The target is the actinomycete transcriptional regulatory protein DevR (DosR).

Target sequence: MNTDSRVTTLIVDNDAWVRRGMKDILEATPDIVVVAEAEDGDQVPAKVTRFRPHVVLMDLKMVRVGGLEATRQLMLMPNPPKVIAMTAFDVDGLVIEAVEAGAHSFMRKDAAPEAFQQAVRVVASDHALFSRDSLRAIAESTPREPVRDQTALAVLTDREREVLVQLATGLGNGEIAERMYLGETTIKSHVSSLFSKLGVNNRVRASLVAYRCGLVV

Starting binder sequence: SESERIAEEFLEAVRSGKMSRSRVAFILRAFYLRLAREVREGKGDEEEQAAFYARLKRRVEELLEERDRQ

In silico complex, binder last:
């Protein structure tokens, strides 16, 4: 992906009106394009394989295969797309489940159009879109075994730990690279390694580990 | 035009009562951006598209008020 490339998106929603409206919203700016649509979660893996979107906008409540399951399936792929989970209403349990499934952001469908455009840009740039307060609240409301989390942190190198602290504050890889005086490729390698060591599949889940263990506050 | 056809379909969906108020608001906001894009691309006149949107919004509000009174 280069500076001249548009951010490519897949819209997944069983409501044709939502898909049409979202396409109009996303394509209102020249830097975003909708390359495919899916009507249900069972269509999503084939569409992602074929069209290789950067970002998937994923409705969570669908008929045959829900968005949480579709997100989990996508996260098993090599180089998975970024996922923005969408819902008609905000339920705390649904946000937690979306994060655990691997979503990079969670939005209500009644958000302002500009919020969807910005969310697409931000998650495409390897940024997390959950606020520190939201991540802290999620971490506090979903207790995990402290031994597992602290054991995972113990296997991180000093560099990996420093990278984890930075990404948990919401920074993208380029910003971390600047702060640490390292190349962005080096940061990507540290991020990949710490994800593997923590048993997580994205930066939002890694950030939750950092909050749960008290590495960040 | 295609936007006029879509607007007619939208009004029928609103009239039918099958679309929640939040969904209606979402589609209406998206429609505004659709018309703005047409103007930017030279496919519509700014004043005419603004009038079209104003009429669509007014019709939608009237239909929602009718639903509330039932």
């Amino acid at each position: 992906m280069n500076t001249d490339s548009r951010v490519t998106t897949l819209i997944v929603d069983n409501d044709a009106w939502v898909r049409r409206g979202m396409k109009d919203i996303l394509e209102a700016t020249p830097d975003i394009v909708v390359v495919a649509e899916a009507e249900d979660g069972d269509q999503v893996p084939a569409k992602v394989t074929r069209f290789r979107p950067h970002v998937v906008l994923m409705d969570l409540k669908m008929v045959r295969v829900g968005g949480l399951e579709a997100t989990r399936q996508l996260m098993l792929m090599p180089n998975p797309p970024k996922v923005i989970a969408m819902t008609a209403f905000d339920v705390d349990g649904l946000v937690i489940e979306a994060v655990e499934a691997g979503a990079h952001s969670f939005m209500r469908k009644d958000a302002a159009p500009e919020a969807f455009q910005q969310a697409v840009r931000v998650v495409a740039s390897d940024h997390a879109l959950f606020s520190r307060d939201s991540l802290r609240a999620i971490a506090e409301s979903t207790p995990r075994e402290p031994v597992r989390d602290q054991t995972a942190l113990a296997v991180l190198t000093d560099r990996e730990r420093e990278v984890l602290v930075q990404l948990a504050t919401g920074l993208g890889n380029g910003e971390i690279a600047e702060r640490m005086y390292l190349g962005e490729t080096t940061i990507k390698s540290h991020v990949s390694s710490l994800f593997s060591k923590l048993g997580v599949n994205n930066r939002v889940r890694a950030s939750l580990v950092a909050y749960r263990c008290g590495l960040v506050v | 035009s295609e936007s006029e056809r879509i607007a007619e379909e939208f009004l029928e969906a609103v009239r039918s009562g099958k679309m929640s108020r939040s969904r209606v608001a979402f589609i209406l906001r998206a429609f505004y951006l659709r018309l703005a894009r047409e103007v930017r691309e030279g496919k519509g006149d700014e004043e005419e598209q603004a009038a079209f949107y104003a009429r669509l919004k007014r019709r939608v509000e009237e239909l929602l008020e009718e639903r509330d009174r039932q």

All structures and changes in binding described here are computational predictions, and none has been checked by experiment.

## Design 1: V24A, I27V, E65A

The starting binder is the first template. Its I27, on helix 2, rests against the target's W17, while its V24 and E65 have no lasting contact with DevR. Together, V24A, I27V and E65A are predicted to leave the stability of the complex essentially unchanged, and the template is kept. Valine still reaches W17 and neither alanine engages the target, which probably explains the tolerance.

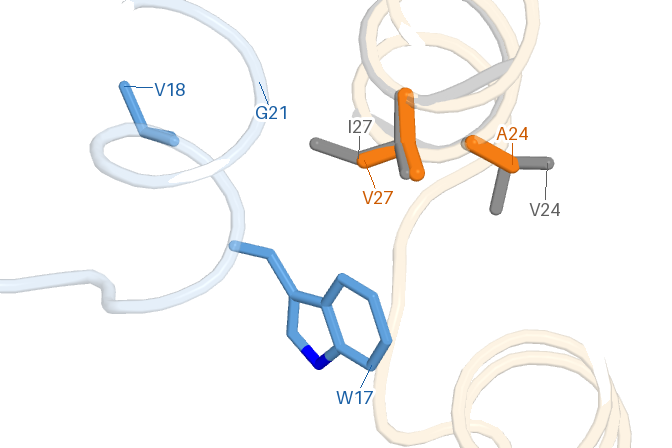
I27V and V24A with target residues W17, V18 and G21; old side chains are gray, new ones orange and target residues blue. Here and below, any dashes link polar atoms that lie close in one sampled model; the text follows the consensus of the predictions, so the two can differ.

## Design 2: E9I, F26L

E9I replaces a helix 1 glutamate that touches the target's W17 and forms a salt bridge with its R20. F26L replaces a helix 2 ring lying across target residues V18, G21, M22 and I25. The pair is predicted to destabilize the complex greatly and is discarded. The binder cannot be placed reliably, so its new contacts are unknown; either the missing charge or the smaller hydrophobic surface could be responsible.

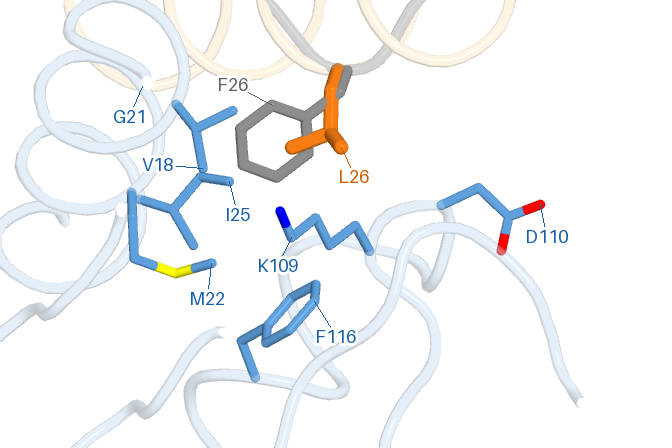
F26L, overlaid on the template's pose, with target residues including V18, G21, M22 and I25.

## Design 3: R23L, R34K

Two binder arginines change here: R23, which pairs with the target's D15 and touches V18 near the like-charged K109, and R34, which lies against the target's D24 in a salt bridge. R23L with R34K is predicted to destabilize the complex, so the template stands. No dependable binding geometry emerges. Leucine cannot pair with D15, a plausible cost, although the lysine may also contribute.

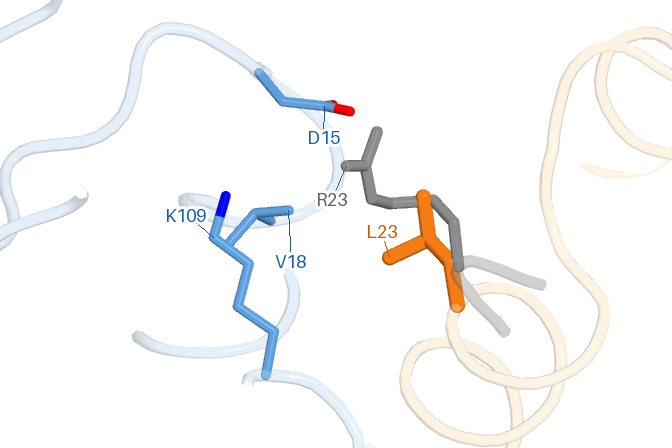
R23L with target residues D15, V18 and K109.

## Design 4: R23K, I27V

R23K alters the same arginine beside the target's D15, V18 and K109, and I27V again trims a contact with its W17. This combination is predicted to stabilize the complex greatly, and it becomes the template. K23 packs against D15 and keeps the salt bridge, but no longer touches V18 or sits close to K109; V27 still meets W17. Since I27V was part of a neutral design earlier, the lysine is the likelier cause, perhaps because it preserves the attraction while easing repulsion.

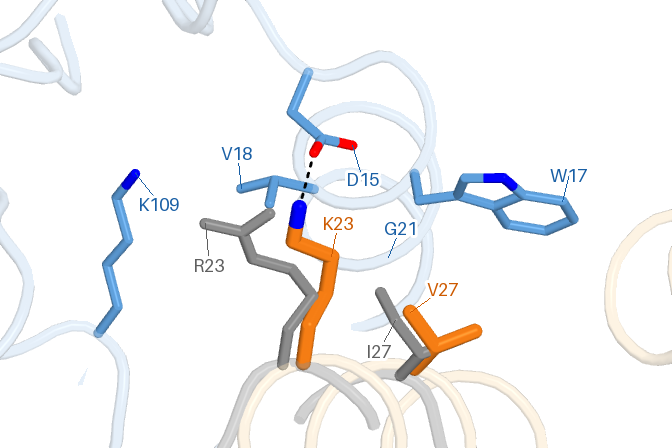
R23K and I27V with target residues including D15, W17, V18 and K109.

## Design 5: E9Y, M19V, R34N

Binder residues E9 and M19, the latter in a loop, both touch the target's W17, while E9 and R34 form salt bridges with its R20 and D24, respectively. Introducing E9Y, M19V and R34N is predicted to destabilize the complex severely, and none is retained. The resulting pose is uncertain. Removing two charge pairs at once is a reasonable explanation, though the shorter loop side chain may matter too.

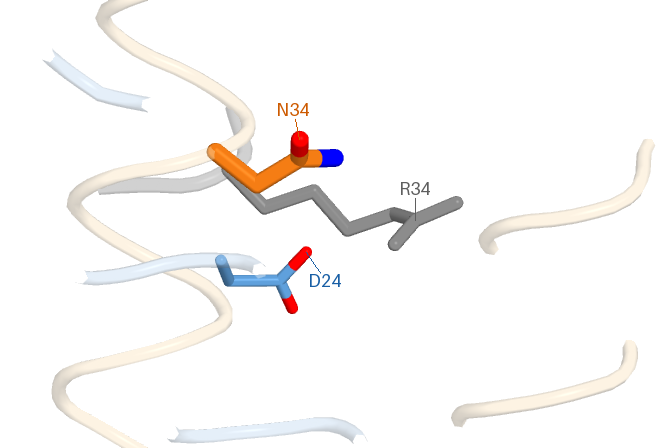
R34N, overlaid on the template's pose, with target residue D24.

## Design 6: A13G, K23E

A13G removes a methyl group that touches the target's W17, and K23E reverses the charge facing its D15. A large destabilization is predicted, leaving the template in place. Although the new contacts cannot be assigned, glutamate would be expected to repel D15, and glycine may loosen helix 1.

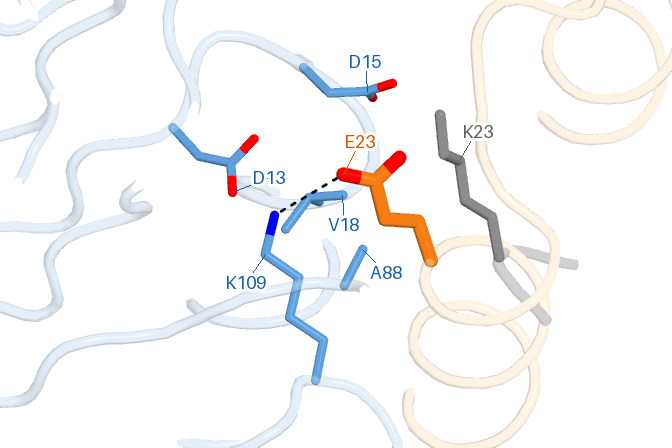
K23E with target residues including D13, D15 and K109.

## Design 7: E9D, F26I, R40L

E9D shortens the partner of the target's W17 and R20, and F26I replaces the ring covering its V18, G21, M22 and I25. R40L removes an arginine that hydrogen-bonds to the target backbone at A28. The three are predicted to destabilize the complex strongly and are dropped. With no trustworthy pose, the cause remains open, but a β-branched isoleucine may cover the hydrophobic patch less well than phenylalanine.

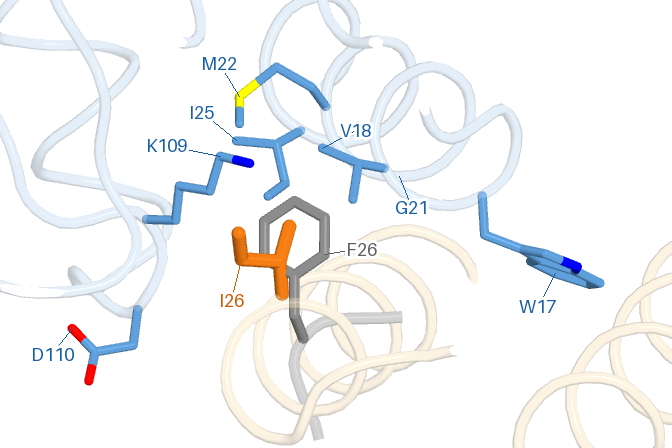
F26I with target residues including V18, G21, M22 and I25.

## Design 8: I6V, A30S

The binder's I6 leans on the target's W17 and R20, and its A30 sits against the target's G21 and I25. I6V and A30S together are predicted to destabilize the complex greatly, so neither is kept. Both new residues retain the same neighbors, and the contacts therefore do not explain the result. One possibility is that serine brings a hydroxyl into a snug, nonpolar site.

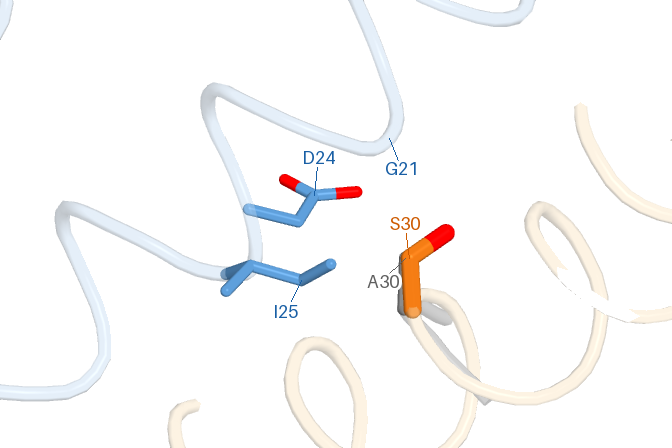
A30S with target residues G21, D24 and I25.

## Design 9: F10Y, A30G, R37F

F10Y adds a hydroxyl to a ring touching the target's W17, A30G removes the methyl against its G21 and I25, and R37F replaces the salt-bridge partner of its E27. The prediction is a sharply destabilized complex, and the template is unchanged. Y10 still meets W17, but G30 only grazes target residues G21, D24 and I25, and F37 shifts to the target's A28, T29 and P30. Looser packing and the lost charge pair may both contribute.

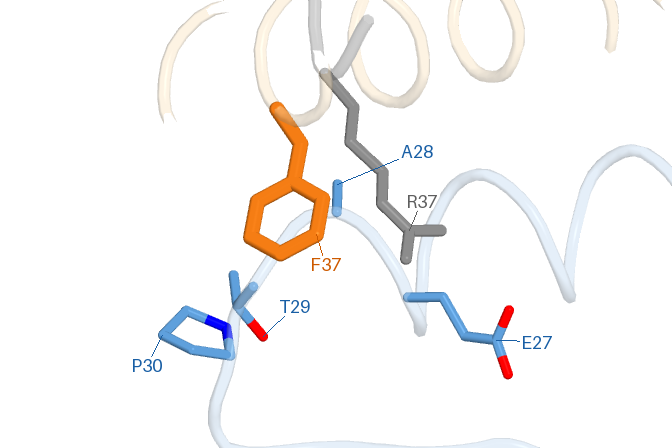
R37F with target residues E27, A28, T29 and P30.

## Design 10: S22R, R29A, Y32K

Of these three helix 2 residues, only R29 has a persistent contact, with the target's P113. S22R, R29A and Y32K are jointly predicted to stabilize the complex, and all three enter the template. R22 gains a hydrogen bond to the target backbone at A88, despite approaching the target's positive R108. A29 hardly reaches P113, and K32 stays clear of the interface. The added hydrogen bond is a plausible source of the gain, but no design isolates it.

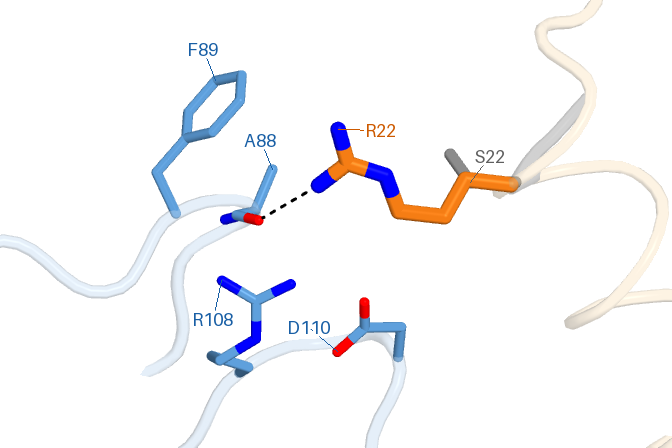
S22R with target residues A88, F89, R108 and D110.

## Design 11: A29K, R37K

A29K lengthens the residue skimming the target's P113, while R37K changes the arginine paired with its E27. The complex is predicted to be about as stable as before, and the template remains design 10. K29 packs against P113, and K37 trades the salt bridge for a hydrogen bond to the E27 backbone. These effects may be small or may offset each other.

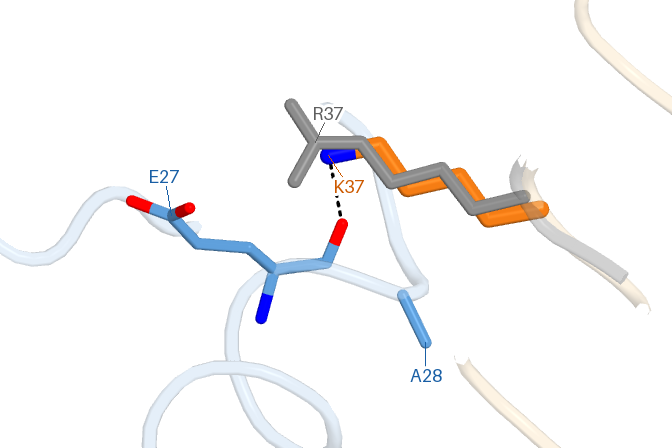
R37K with target residues E27 and A28.

## Design 12: E9I, R34K

In the template, E9 touches the target's W17 and pairs with its R20, while R34 pairs with its D24. Combining E9I with R34K is predicted to destabilize the complex, and the design is set aside. I9 still contacts W17 and K34 still contacts D24, but both salt bridges disappear, which likely accounts for the loss. Lysine keeps the charge yet apparently lacks the reach or geometry of arginine here.

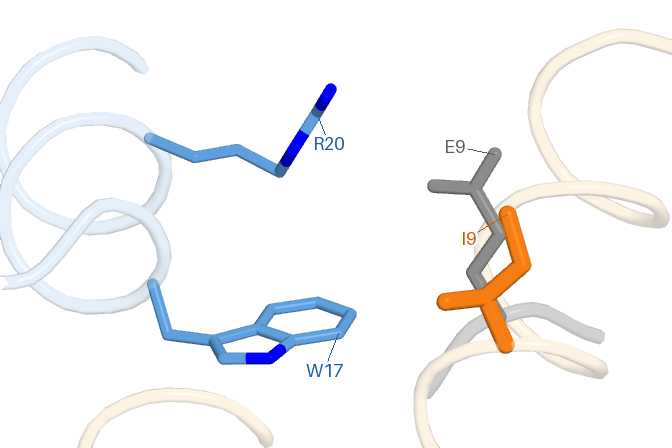
E9I with target residues W17 and R20.

## Design 13: E9R, F10N

E9R reverses the charge opposite the target's R20, and F10N replaces an aromatic ring with a small amide; both original residues touch the target's W17. These substitutions are predicted to destabilize the complex greatly and are not adopted. R9 now places a positive charge near R20, and N10 scarcely reaches W17 or R20. Elsewhere, binder residues K23 and V27 lose their packing against target residues D15 and W17, although the binder's R22 gains a salt bridge with the target's D110. Repulsion and poorer enclosure of the tryptophan probably outweigh that gain.

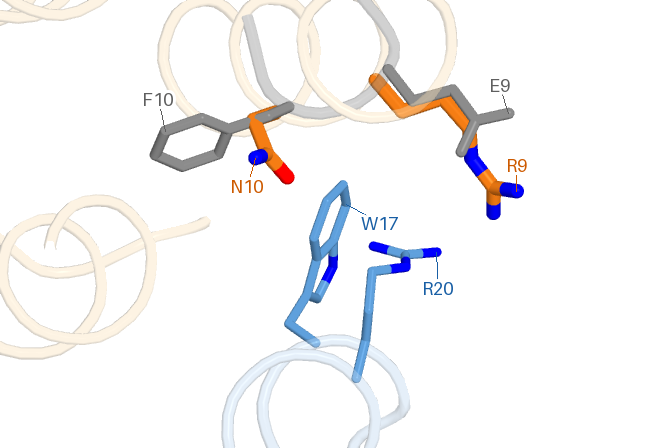
E9R and F10N with target residues W17 and R20.

## Design 14: I6V, A30G, L33H

I6V shortens a contact with the target's W17 and R20, and A30G removes the methyl facing its G21 and I25. L33H changes a leucine nestled among target residues I25, A28 and P113. Destabilization is predicted, so the template is retained. V6 and H33 keep their neighbors, whereas G30 makes only glancing contact. The binder also loses the salt bridge from E9 and the packing of A13, and its R34 approaches the target's R20. In return, its K23 touches the target's V18 and its R37 bonds to the target backbone at E27. These scattered changes suggest that the binder settles into a less favorable position.

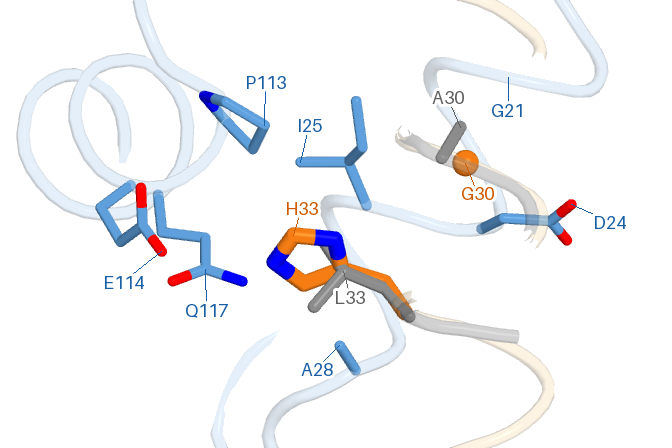
L33H and A30G with target residues including G21, I25, A28 and P113.

## Design 15: A13M, A30I, R40F

A13M and A30I enlarge two alanines, the first against the target's W17 and the second against its G21 and I25. R40F removes the hydrogen bond to the target's A28 backbone. The set is predicted to destabilize the complex severely and is abandoned. No reliable arrangement is found. Crowding at the alanine sites is plausible, but cannot be separated from the loss of the hydrogen bond.

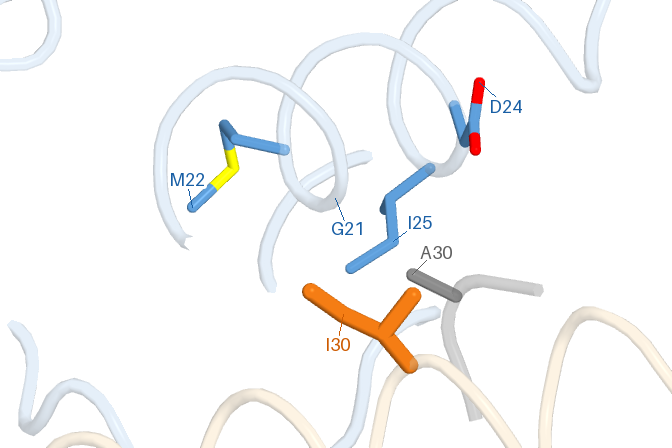
A30I with target residues G21, M22, D24 and I25.

## Design 16: F10M, K23N

F10M exchanges the ring against the target's W17 for a flexible chain, and K23N neutralizes the partner of its D15. The complex is predicted to be strongly destabilized, and the template stays. M10 still touches W17, while N23 hydrogen-bonds to the target's D15 and K109 and packs against its D15 and V18. The binder's F26 gains contacts with target residues K109 and F116, and its R22 is no longer near the target's R108. However, binder residue R34 loses its packing on the target's D24, and R37 its salt bridge to the target's E27. The new contacts seem not to compensate for the lost charge pairs and aromatic ring.

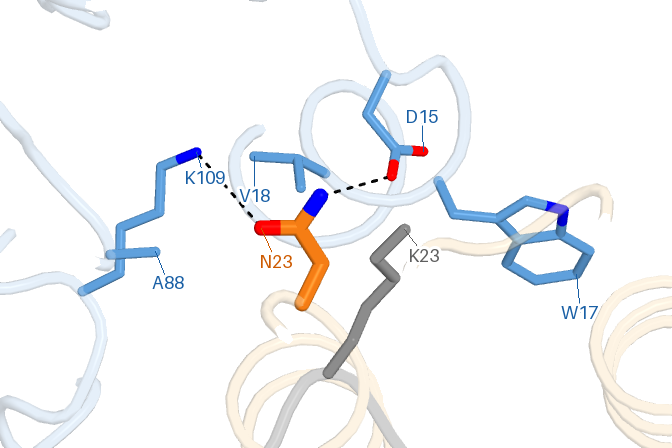
K23N with target residues including D15, V18 and K109.

## Design 17: M19L, A30L, L33P

The binder's M19 touches the target's W17, while A30 and L33 together cover target residues G21, I25, A28 and P113. M19L, A30L and L33P are predicted to destabilize the complex greatly, and none is carried forward. The modelled pose is too uncertain to yield contacts. Proline probably distorts helix 2, and leucine may be too bulky for position 30.

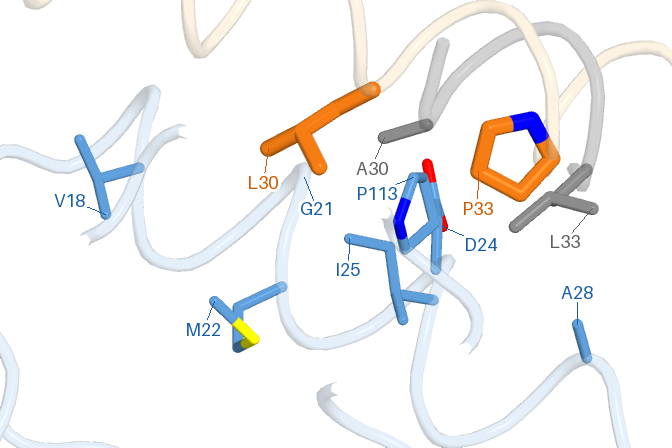
A30L and L33P with target residues including G21, I25, A28 and P113.

## Design 18: K23R, F26L

K23R restores arginine opposite the target's D15, and F26L removes the ring over its V18, G21, M22 and I25. A large predicted destabilization follows, and the template is kept. The binder cannot be positioned with confidence. Both substitutions are suspect, since one reverses part of design 4 and the other also appears in design 2.

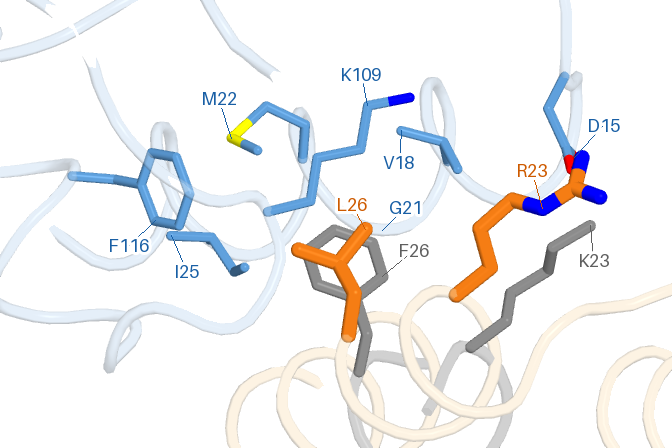
F26L and K23R with target residues including D15, V18, M22, I25 and K109.

## What the predictions favor

The best design overall is design 10, which carries S22R, R23K, I27V, R29A and Y32K. Its interface is modelled with confidence, and its complex is predicted to be far more stable than that of the starting binder.

Final binder sequence: SESERIAEEFLEAVRSGKMSRRKVAFVLAAFKLRLAREVREGKGDEEEQAAFYARLKRRVEELLEERDRQ

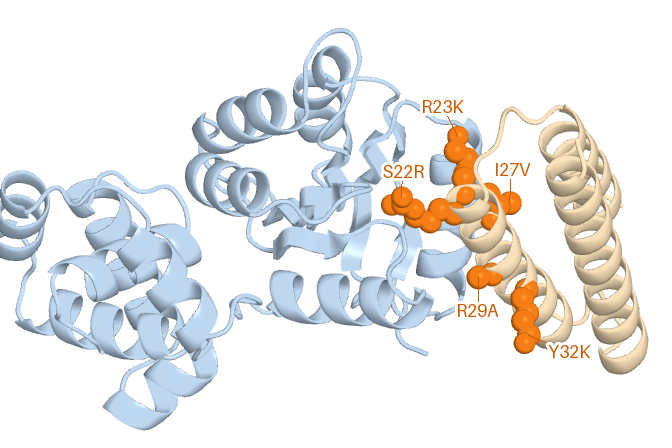
The final complex, with the target in pale blue, the binder in pale orange and side chains that differ from the start as orange spheres.

The predictions favor a binder that covers two neighboring hydrophobic features of DevR. The target's W17 is surrounded by binder residues I6, E9, F10, A13, M19 and V27, with phenylalanine preferred at position 10 and either valine or isoleucine accepted at 27. The target surface running from V18 through G21 and I25 to A28 takes an aromatic ring at binder position 26, alanine at 30 and leucine at 33. Every design with a smaller, larger or more polar residue at position 30 fares worse.

Around this core, the favored binder matches the target's charges: E9 faces the target's R20, K23 its D15, R34 its D24 and R37 its E27. Lysine appears preferable at 23 and arginine at 34, while 37 seems to accept either. Arginines at binder positions 22 and 40 add hydrogen bonds to the target backbone.

The predictions argue against removing or reversing the paired charges, replacing the two interface phenylalanines, enlarging the closely packed alanines, or putting glycine or proline into the contacting helices. Because every design changes several residues, these preferences for individual positions remain inferences.